The binder covers a patch of ferrous iron transport protein A from Neptunomonas that centers on a loop bearing a tryptophan and two prolines. Neighboring strands offer nonpolar side chains and backbone groups, and charged residues lie at the margin.

The target sequence is: MTLDSLARGQSRKIVDICGSGDFRQRLATLGILRGQVIQLSAVSPWGNPKVYQLGRQKICLRNEEAVCIQVADND

The binder, a nanobody (VHH), starts as: QLQLVESGGGLVQAGGSLRLSCTASGSSDDHGWFRQGPGKEREFVAVITRYGGRAYYADSVKGRFTISRDNAKNTLYLQMNSLKSEDTAVYYCAALKMTPYSLYDVWGKGTRVTVSS

The predicted pose of the binder on its target:
Amino acid sequence: MTLDSLARGQSRKIVDICGSGDFRQRLATLGILRGQVIQLSAVSPWGNPKVYQLGRQKICLRNEEAVCIQVADND
Amino acid sequence: QLQLVESGGGLVQAGGSLRLSCTASGSSDDHGWFRQGPGKEREFVAVITRYGGRAYYADSVKGRFTISRDNAKNTLYLQMNSLKSEDTAVYYCAALKMTPYSLYDVWGKGTRVTVSS
């Protein structure tokens, strides 16, 4: 499933990151890598953008960015 | 802190038109309208985003309402045409600011729209 499909409070492991090399490198600089656990923390009033939690760090992503991040479907 | 002031509400007959305005004290990333009708929960109406300047509408207002923004004046508009009694509500202006790490939203006090039959 894509990251933008995560329900509020859900945590999932990142399994793949698609998109340009620049985009992937920007995410890597922010600590967004395969194997990391990411959680939906907050949602704007109209559903885009959203805030995610990785460990102690927060990151704000537009849904157009989050669709490029694949997360595990497992509970 | 960012503040929002709505205006343009009032009483209008069904089939009529009304234009709402929302003036912001500073810039924002996304800017939109919600409404709350009698005995109902607040619902999304329309938003215009900084990303590409795209506008999005609730299905109930598509084709009748038009959202626009004047960035030089920090003012958001909602043109409401072909008004129906179910459009009667308090209309709230909302604005979003985002950073790479967070977001926060700001709301106006609302402006009342009454559509009479």

Every structure and outcome here is computed by a predictive model, and none is measured. Numbering runs sequentially along each chain and follows no antibody scheme. Target residues are always labeled as such, and all others are the binder's.

In the starting design, the first lead, target W46 touches D30, F34, F44, V47 and L96, while target P45 meets F34, D105 and W107. D30 also hydrogen bonds to target W46 and forms a salt bridge with target R62. From CDR3, the third binding loop, L96, M98 and L103 lie against target P49, and P100 makes a backbone-to-backbone hydrogen bond with target C60.

The complex formed by the Y101I mutant is likely about as tight as that of the current lead. Y101, in CDR3, brushes target V51 and target residues 57 through 60, whereas isoleucine settles against target K58 alone. One firmer contact apparently makes up for several faint ones. The lead keeps its tyrosine.

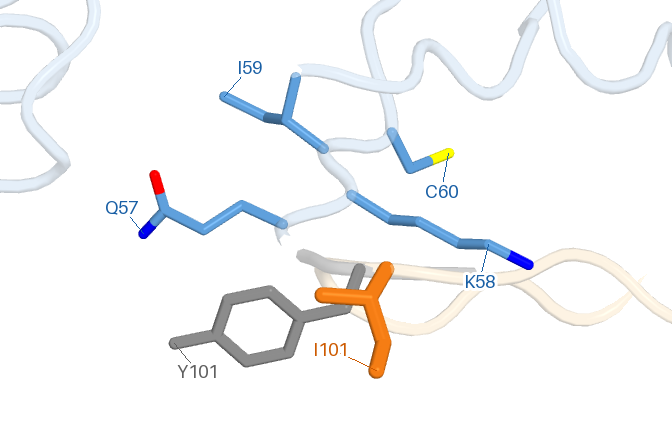
Y101I is shown with target Q57, K58, I59 and C60, the old side chain in gray, the new in orange and the target in blue. Here and below, any dashes link polar atoms that lie close in one sampled model; the description keeps to bonds found in a majority of the models.

D29E and Y51H together are predicted to make binding weaker. In the lead, D29 of CDR1 grazes target R62, and Y51 of CDR2 rests on target E64. The mutations lengthen the acid and substitute a smaller, more polar ring. The mutant cannot be placed reliably on the target, so the cause is unclear, and neither mutation is kept.

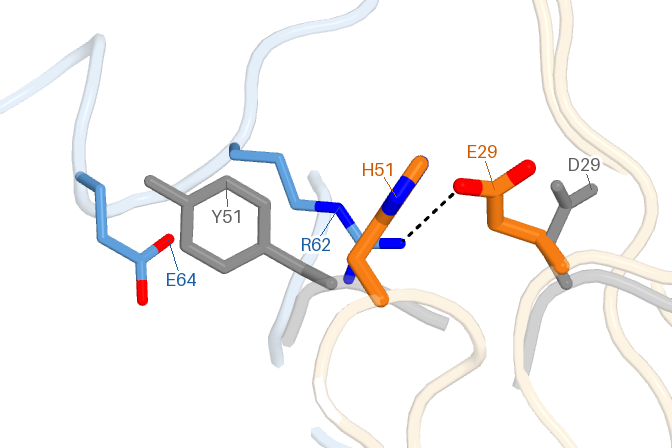
D29E and Y51H are shown with target R62 and E64.

The mutant carrying M98I and L103Y looks, in the model, like a far better binder than the current lead. Both positions are in CDR3. M98 lies against target P49 and C60, and the shorter isoleucine retains only the proline. Y103 keeps leucine's contacts with target S44 and V51, gives up target P49, K50 and C60, and reaches target V43, touching it and hydrogen bonding to its backbone. L96 meanwhile shifts from target S44 and P49 to target P45. Tyrosine plausibly suits this strand because it combines a packing ring with a hydroxyl, though the two mutations cannot be credited separately. This mutant becomes the current lead.

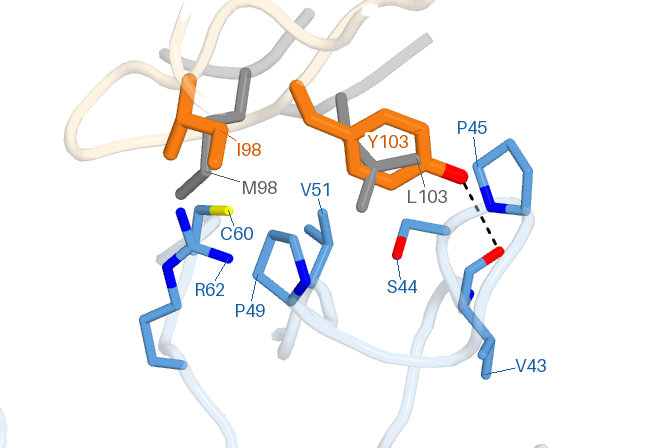
L103Y and M98I appear with target V43, S44, P49, V51 and C60.

The binder bearing L96T and S102R is predicted to underperform the current lead by a wide margin. Local contacts around CDR3 explain little: threonine still meets target P45 and W46, and arginine, like serine, only skims target V51 and C60. Elsewhere, A94 gains contact with target W46 and D30 loses its hydrogen bond to it. Less nonpolar bulk at 96 or the new charge at 102 could be responsible. Both mutations are dropped.

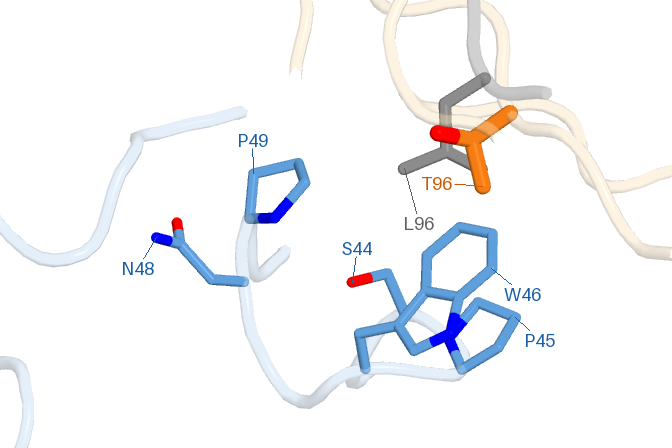
L96T is shown with target S44, P45, W46, N48 and P49.

With P100G and S102K, predicted affinity worsens sharply. Glycine loses the backbone hydrogen bond to target C60, and lysine keeps only the light touch on that residue. F44 and the D30 hydrogen bond disengage from target W46, L96 slides from target P45 to P49, and I98 picks up target R62. Proline restricts the backbone and glycine frees it, so P100 may hold CDR3 in shape, although the lysine may share the blame. The lead is unchanged.

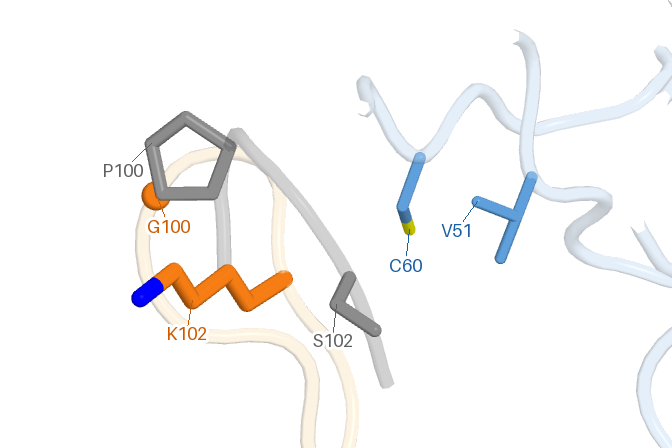
P100G and S102K are drawn beside target V51 and C60.

The complex formed by the binder bearing G32M and A95I is likely much looser than with the current lead. G32, just after CDR1, and A95, near the start of CDR3, both sit at the fringe of target W46. The mutant has no dependable bound structure, but larger side chains could crowd the space that receives the tryptophan. The pair is set aside.

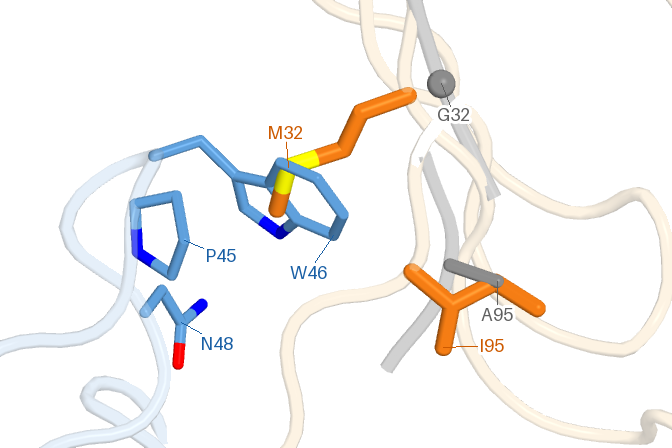
G32M and A95I are laid onto the lead's pose near target P45, W46 and N48.

G32N and R54Q are expected to make binding much weaker. Asparagine adds a polar side chain where glycine just reaches target W46, and glutamine removes a CDR2 charge that has no consistent partner in this lead. The mutant's placement is uncertain. A second loss involving G32 suggests a need for glycine, though neither mutant isolates it. The lead stands.

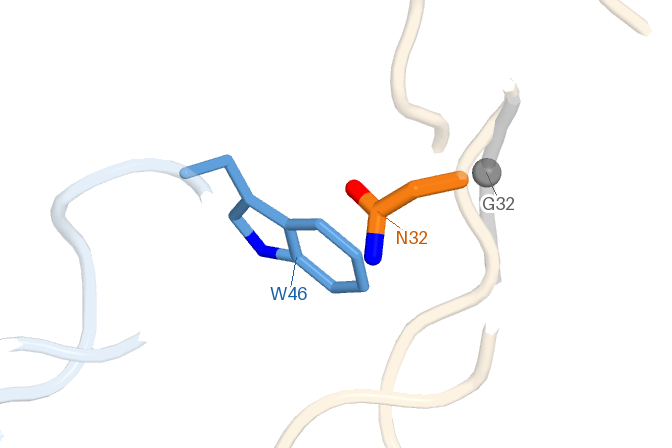
G32N is superimposed on the lead's pose beside target W46.

The mutant with S28T and H31M looks like a better binder than the current lead in the prediction. Direct contacts at these CDR1 positions do not explain why: residue 28 has no steady partner before or after, and methionine, like histidine, only brushes target W46. The effect may be indirect, since R54 now forms a salt bridge with target E64 and A94 meets target W46, while D30 loses its hydrogen bond to that tryptophan. Both mutations are carried forward.

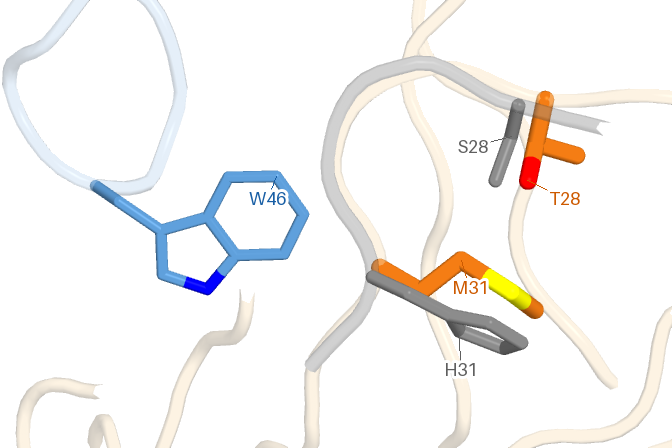
H31M and S28T are shown with target W46.

The binder bearing D30P and A94P is predicted to fall far short of the current lead. Both original residues lie against target W46, and D30 pairs with target R62. No trustworthy pose emerges, but proline cannot supply that charge, and at 94 it may distort the strand entering CDR3. Neither mutation is retained.

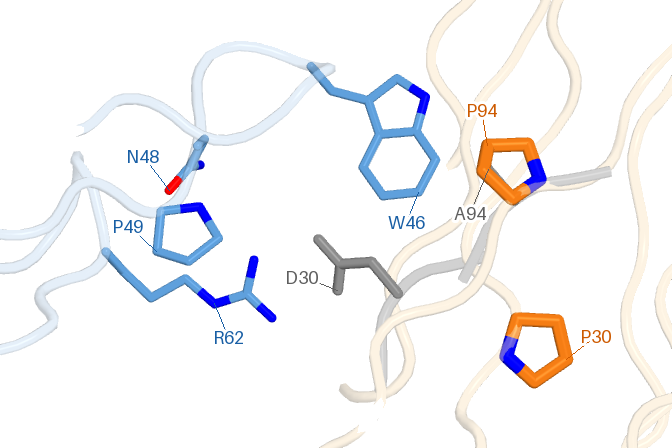
D30P and A94P are overlaid on the lead's pose with target W46, N48, P49 and R62.

For L96E, computed affinity drops steeply. Leucine covers the rings of target P45 and W46, and the glutamate mutant finds no convincing position on the target. The probable cost is burying a carboxylate against a largely nonpolar surface. Because this mutation stands alone, the loss belongs to position 96, and leucine stays.

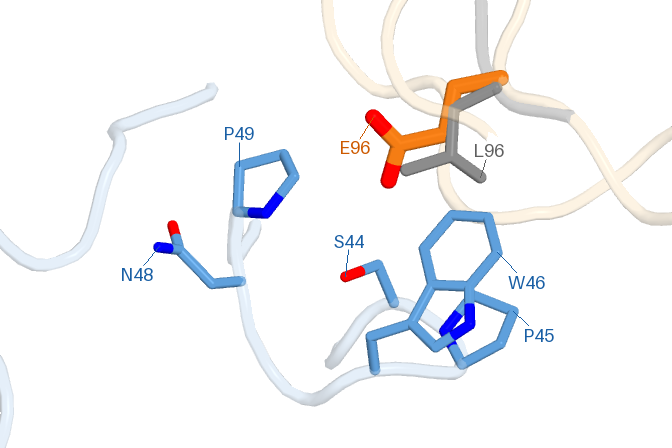
L96E is placed on the lead's pose among target S44, P45, W46, N48 and P49.

With Y56M and L96D, the complex is likely far looser than with the current lead. Y56, just beyond CDR2, has only a glancing contact with target E64, while aspartate again brings an acid to the position facing target P45 and W46. The new contacts cannot be assigned. By analogy with L96E, the acid may suffice to explain the loss, leaving the effect of Y56M unknown. Both are discarded.

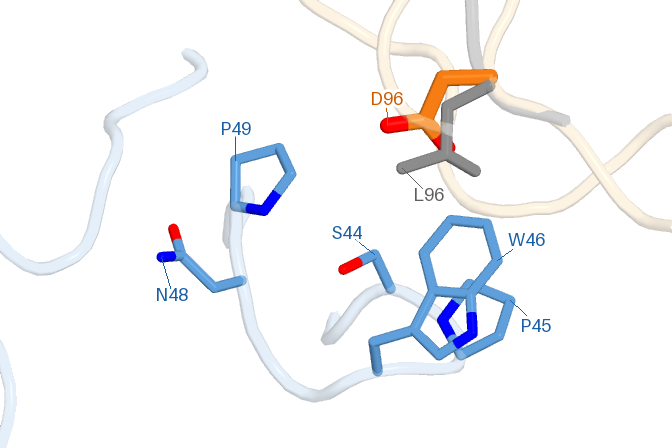
L96D is laid onto the lead's pose with target S44, P45, W46, N48 and P49.

D30S with Y101F makes modelled binding much weaker. Serine still touches target W46 but loses the salt bridge to target R62. Phenylalanine trades tyrosine's scattered light contacts for packing against target K58. The pairing of R54 with target E64 and the contact of L96 with target P45 also disappear. Since isoleucine made a similar trade at 101 without penalty, the missing D30 charge is the likelier cause. The lead is retained.

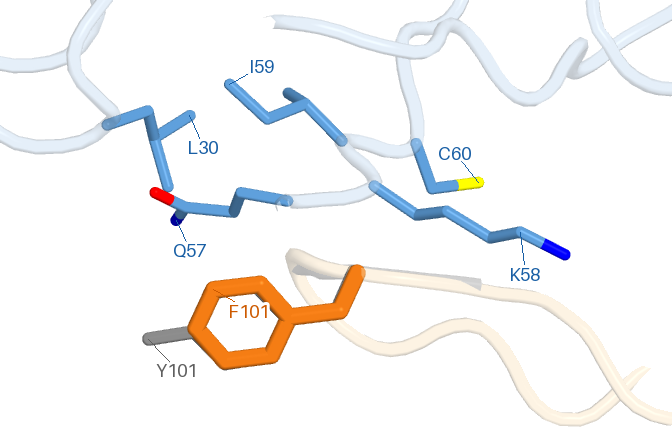
Y101F appears with target L30, Q57, K58, I59 and C60.

The A95R mutant is predicted to be a far worse binder than the current lead. Alanine's methyl group just reaches target W46. Arginine yields no reliable complex, presumably because a long, charged side chain fits poorly so near the tryptophan's nonpolar surroundings. Alanine is kept.

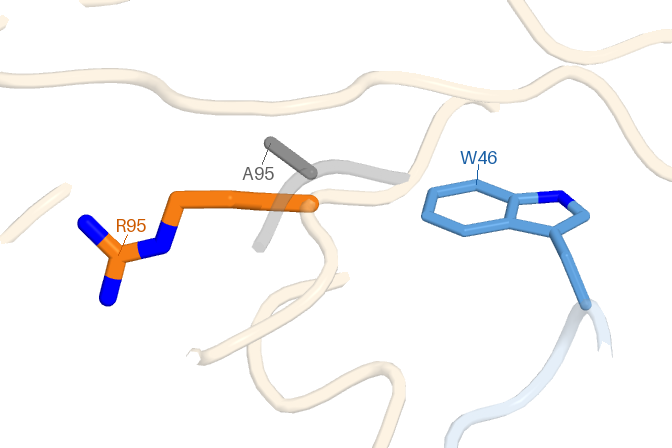
A95R is overlaid on the lead's pose next to target W46.

The binder bearing A95M is expected to underperform the current lead badly. Methionine touches target W46 as faintly as alanine does, while L96 leaves target P45 and R54 separates from target E64. An uncharged replacement thus fails too, which suggests that size is the constraint at 95. The mutation is rejected.

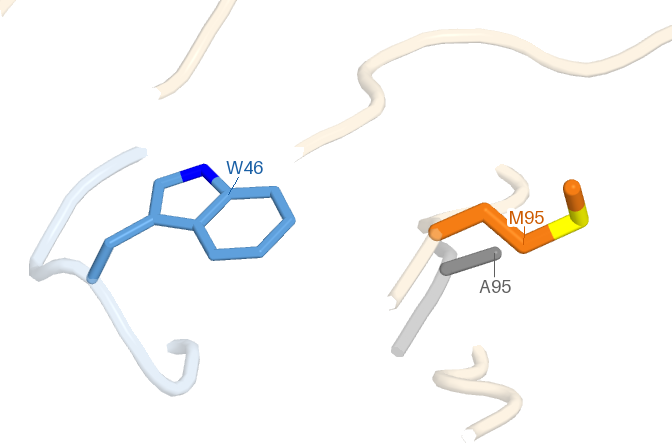
A95M is shown beside target W46.

With L96Q, predicted affinity falls greatly. Glutamine remains against target W46 and hydrogen bonds to target S44, but no longer covers target P45. Y103 adds contacts with target P49 and C60. These gains evidently do not compensate. Taken with threonine, glutamate and aspartate, the result suggests that position 96 needs a sizable hydrocarbon side chain, and the lead keeps leucine.

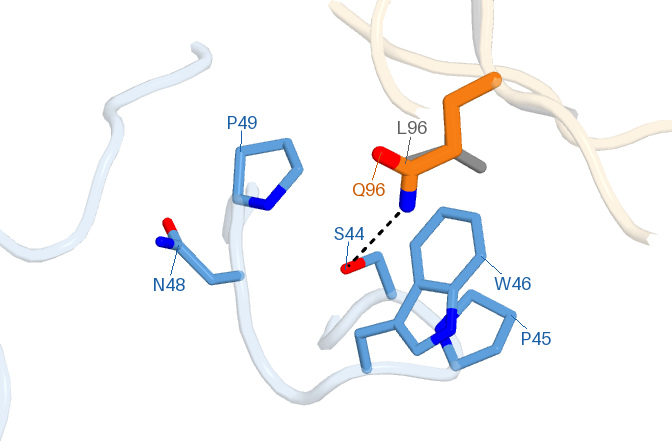
L96Q is drawn with target S44, P45, W46, N48 and P49.

The complex formed by the A94M mutant is likely tighter than with the current lead. At the base of CDR3, alanine lies against target W46, whereas methionine only skirts target P45 and W46, so direct packing does not explain the gain. The tryptophan's surroundings may instead settle more favorably: Y56 now meets it and D30 regains its hydrogen bond, although L96 loses contact with it and R54 parts from target E64. A94M joins the current lead.

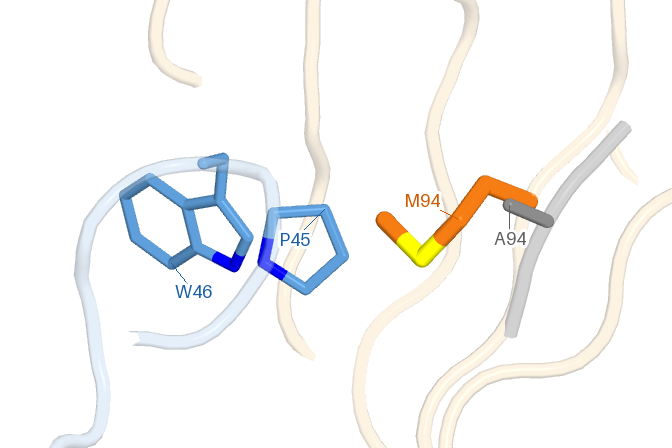
A94M is shown with target P45 and W46.

D30I and Y101I together are predicted to make binding far weaker. In the lead, D30 touches and hydrogen bonds to target W46 and pairs with target R62, while Y101 lightly brushes target L30 and the nearby strands. The mutant's pose is unresolved, but isoleucine at 30 can make neither polar interaction. Y101I alone was neutral in the starting design, which points to D30I as the main cause. Neither is adopted.

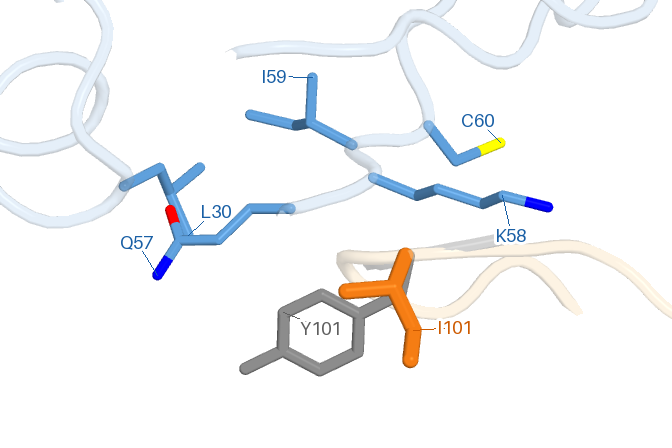
Y101I appears with target L30, Q57, K58, I59 and C60.

The best design overall carries S28T, H31M, A94M, M98I and L103Y. It is predicted to bind far better than the start, and its interface is modelled with confidence.

Its sequence is: QLQLVESGGGLVQAGGSLRLSCTASGSTDDMGWFRQGPGKEREFVAVITRYGGRAYYADSVKGRFTISRDNAKNTLYLQMNSLKSEDTAVYYCMALKITPYSYYDVWGKGTRVTVSS

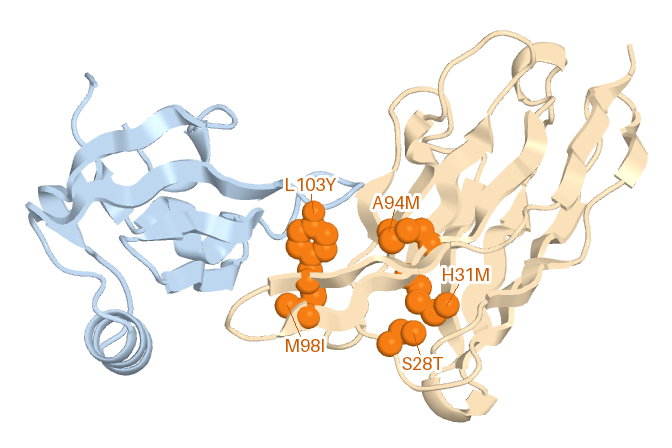
The whole final complex is shown with the target in pale blue, the binder in pale orange and side chains that differ from the start as orange spheres.

Against this target, the predictions favor aromatic and aliphatic side chains around the tryptophan-bearing loop. F34, F44, V47 and Y56 enclose target W46, while F34, L96 and W107, joined by D105, cover target P45, and I98 meets target P49. They also favor specific polar anchors: aspartate at 30 for target W46 and R62, proline at 100 for backbone pairing with target C60, and tyrosine at 103 for the backbone of target V43. Methionine is favored at 94, as is the combination of T28 and M31, apparently through indirect effects. Position 101 accepts tyrosine or isoleucine, at least in the starting design.

The clearest things to avoid, by these predictions, are polar or charged residues at 96 and large ones at 95. Evidence from paired mutations also argues against adding a side chain at 32, removing the acid at 30, or replacing the proline at 100 with glycine.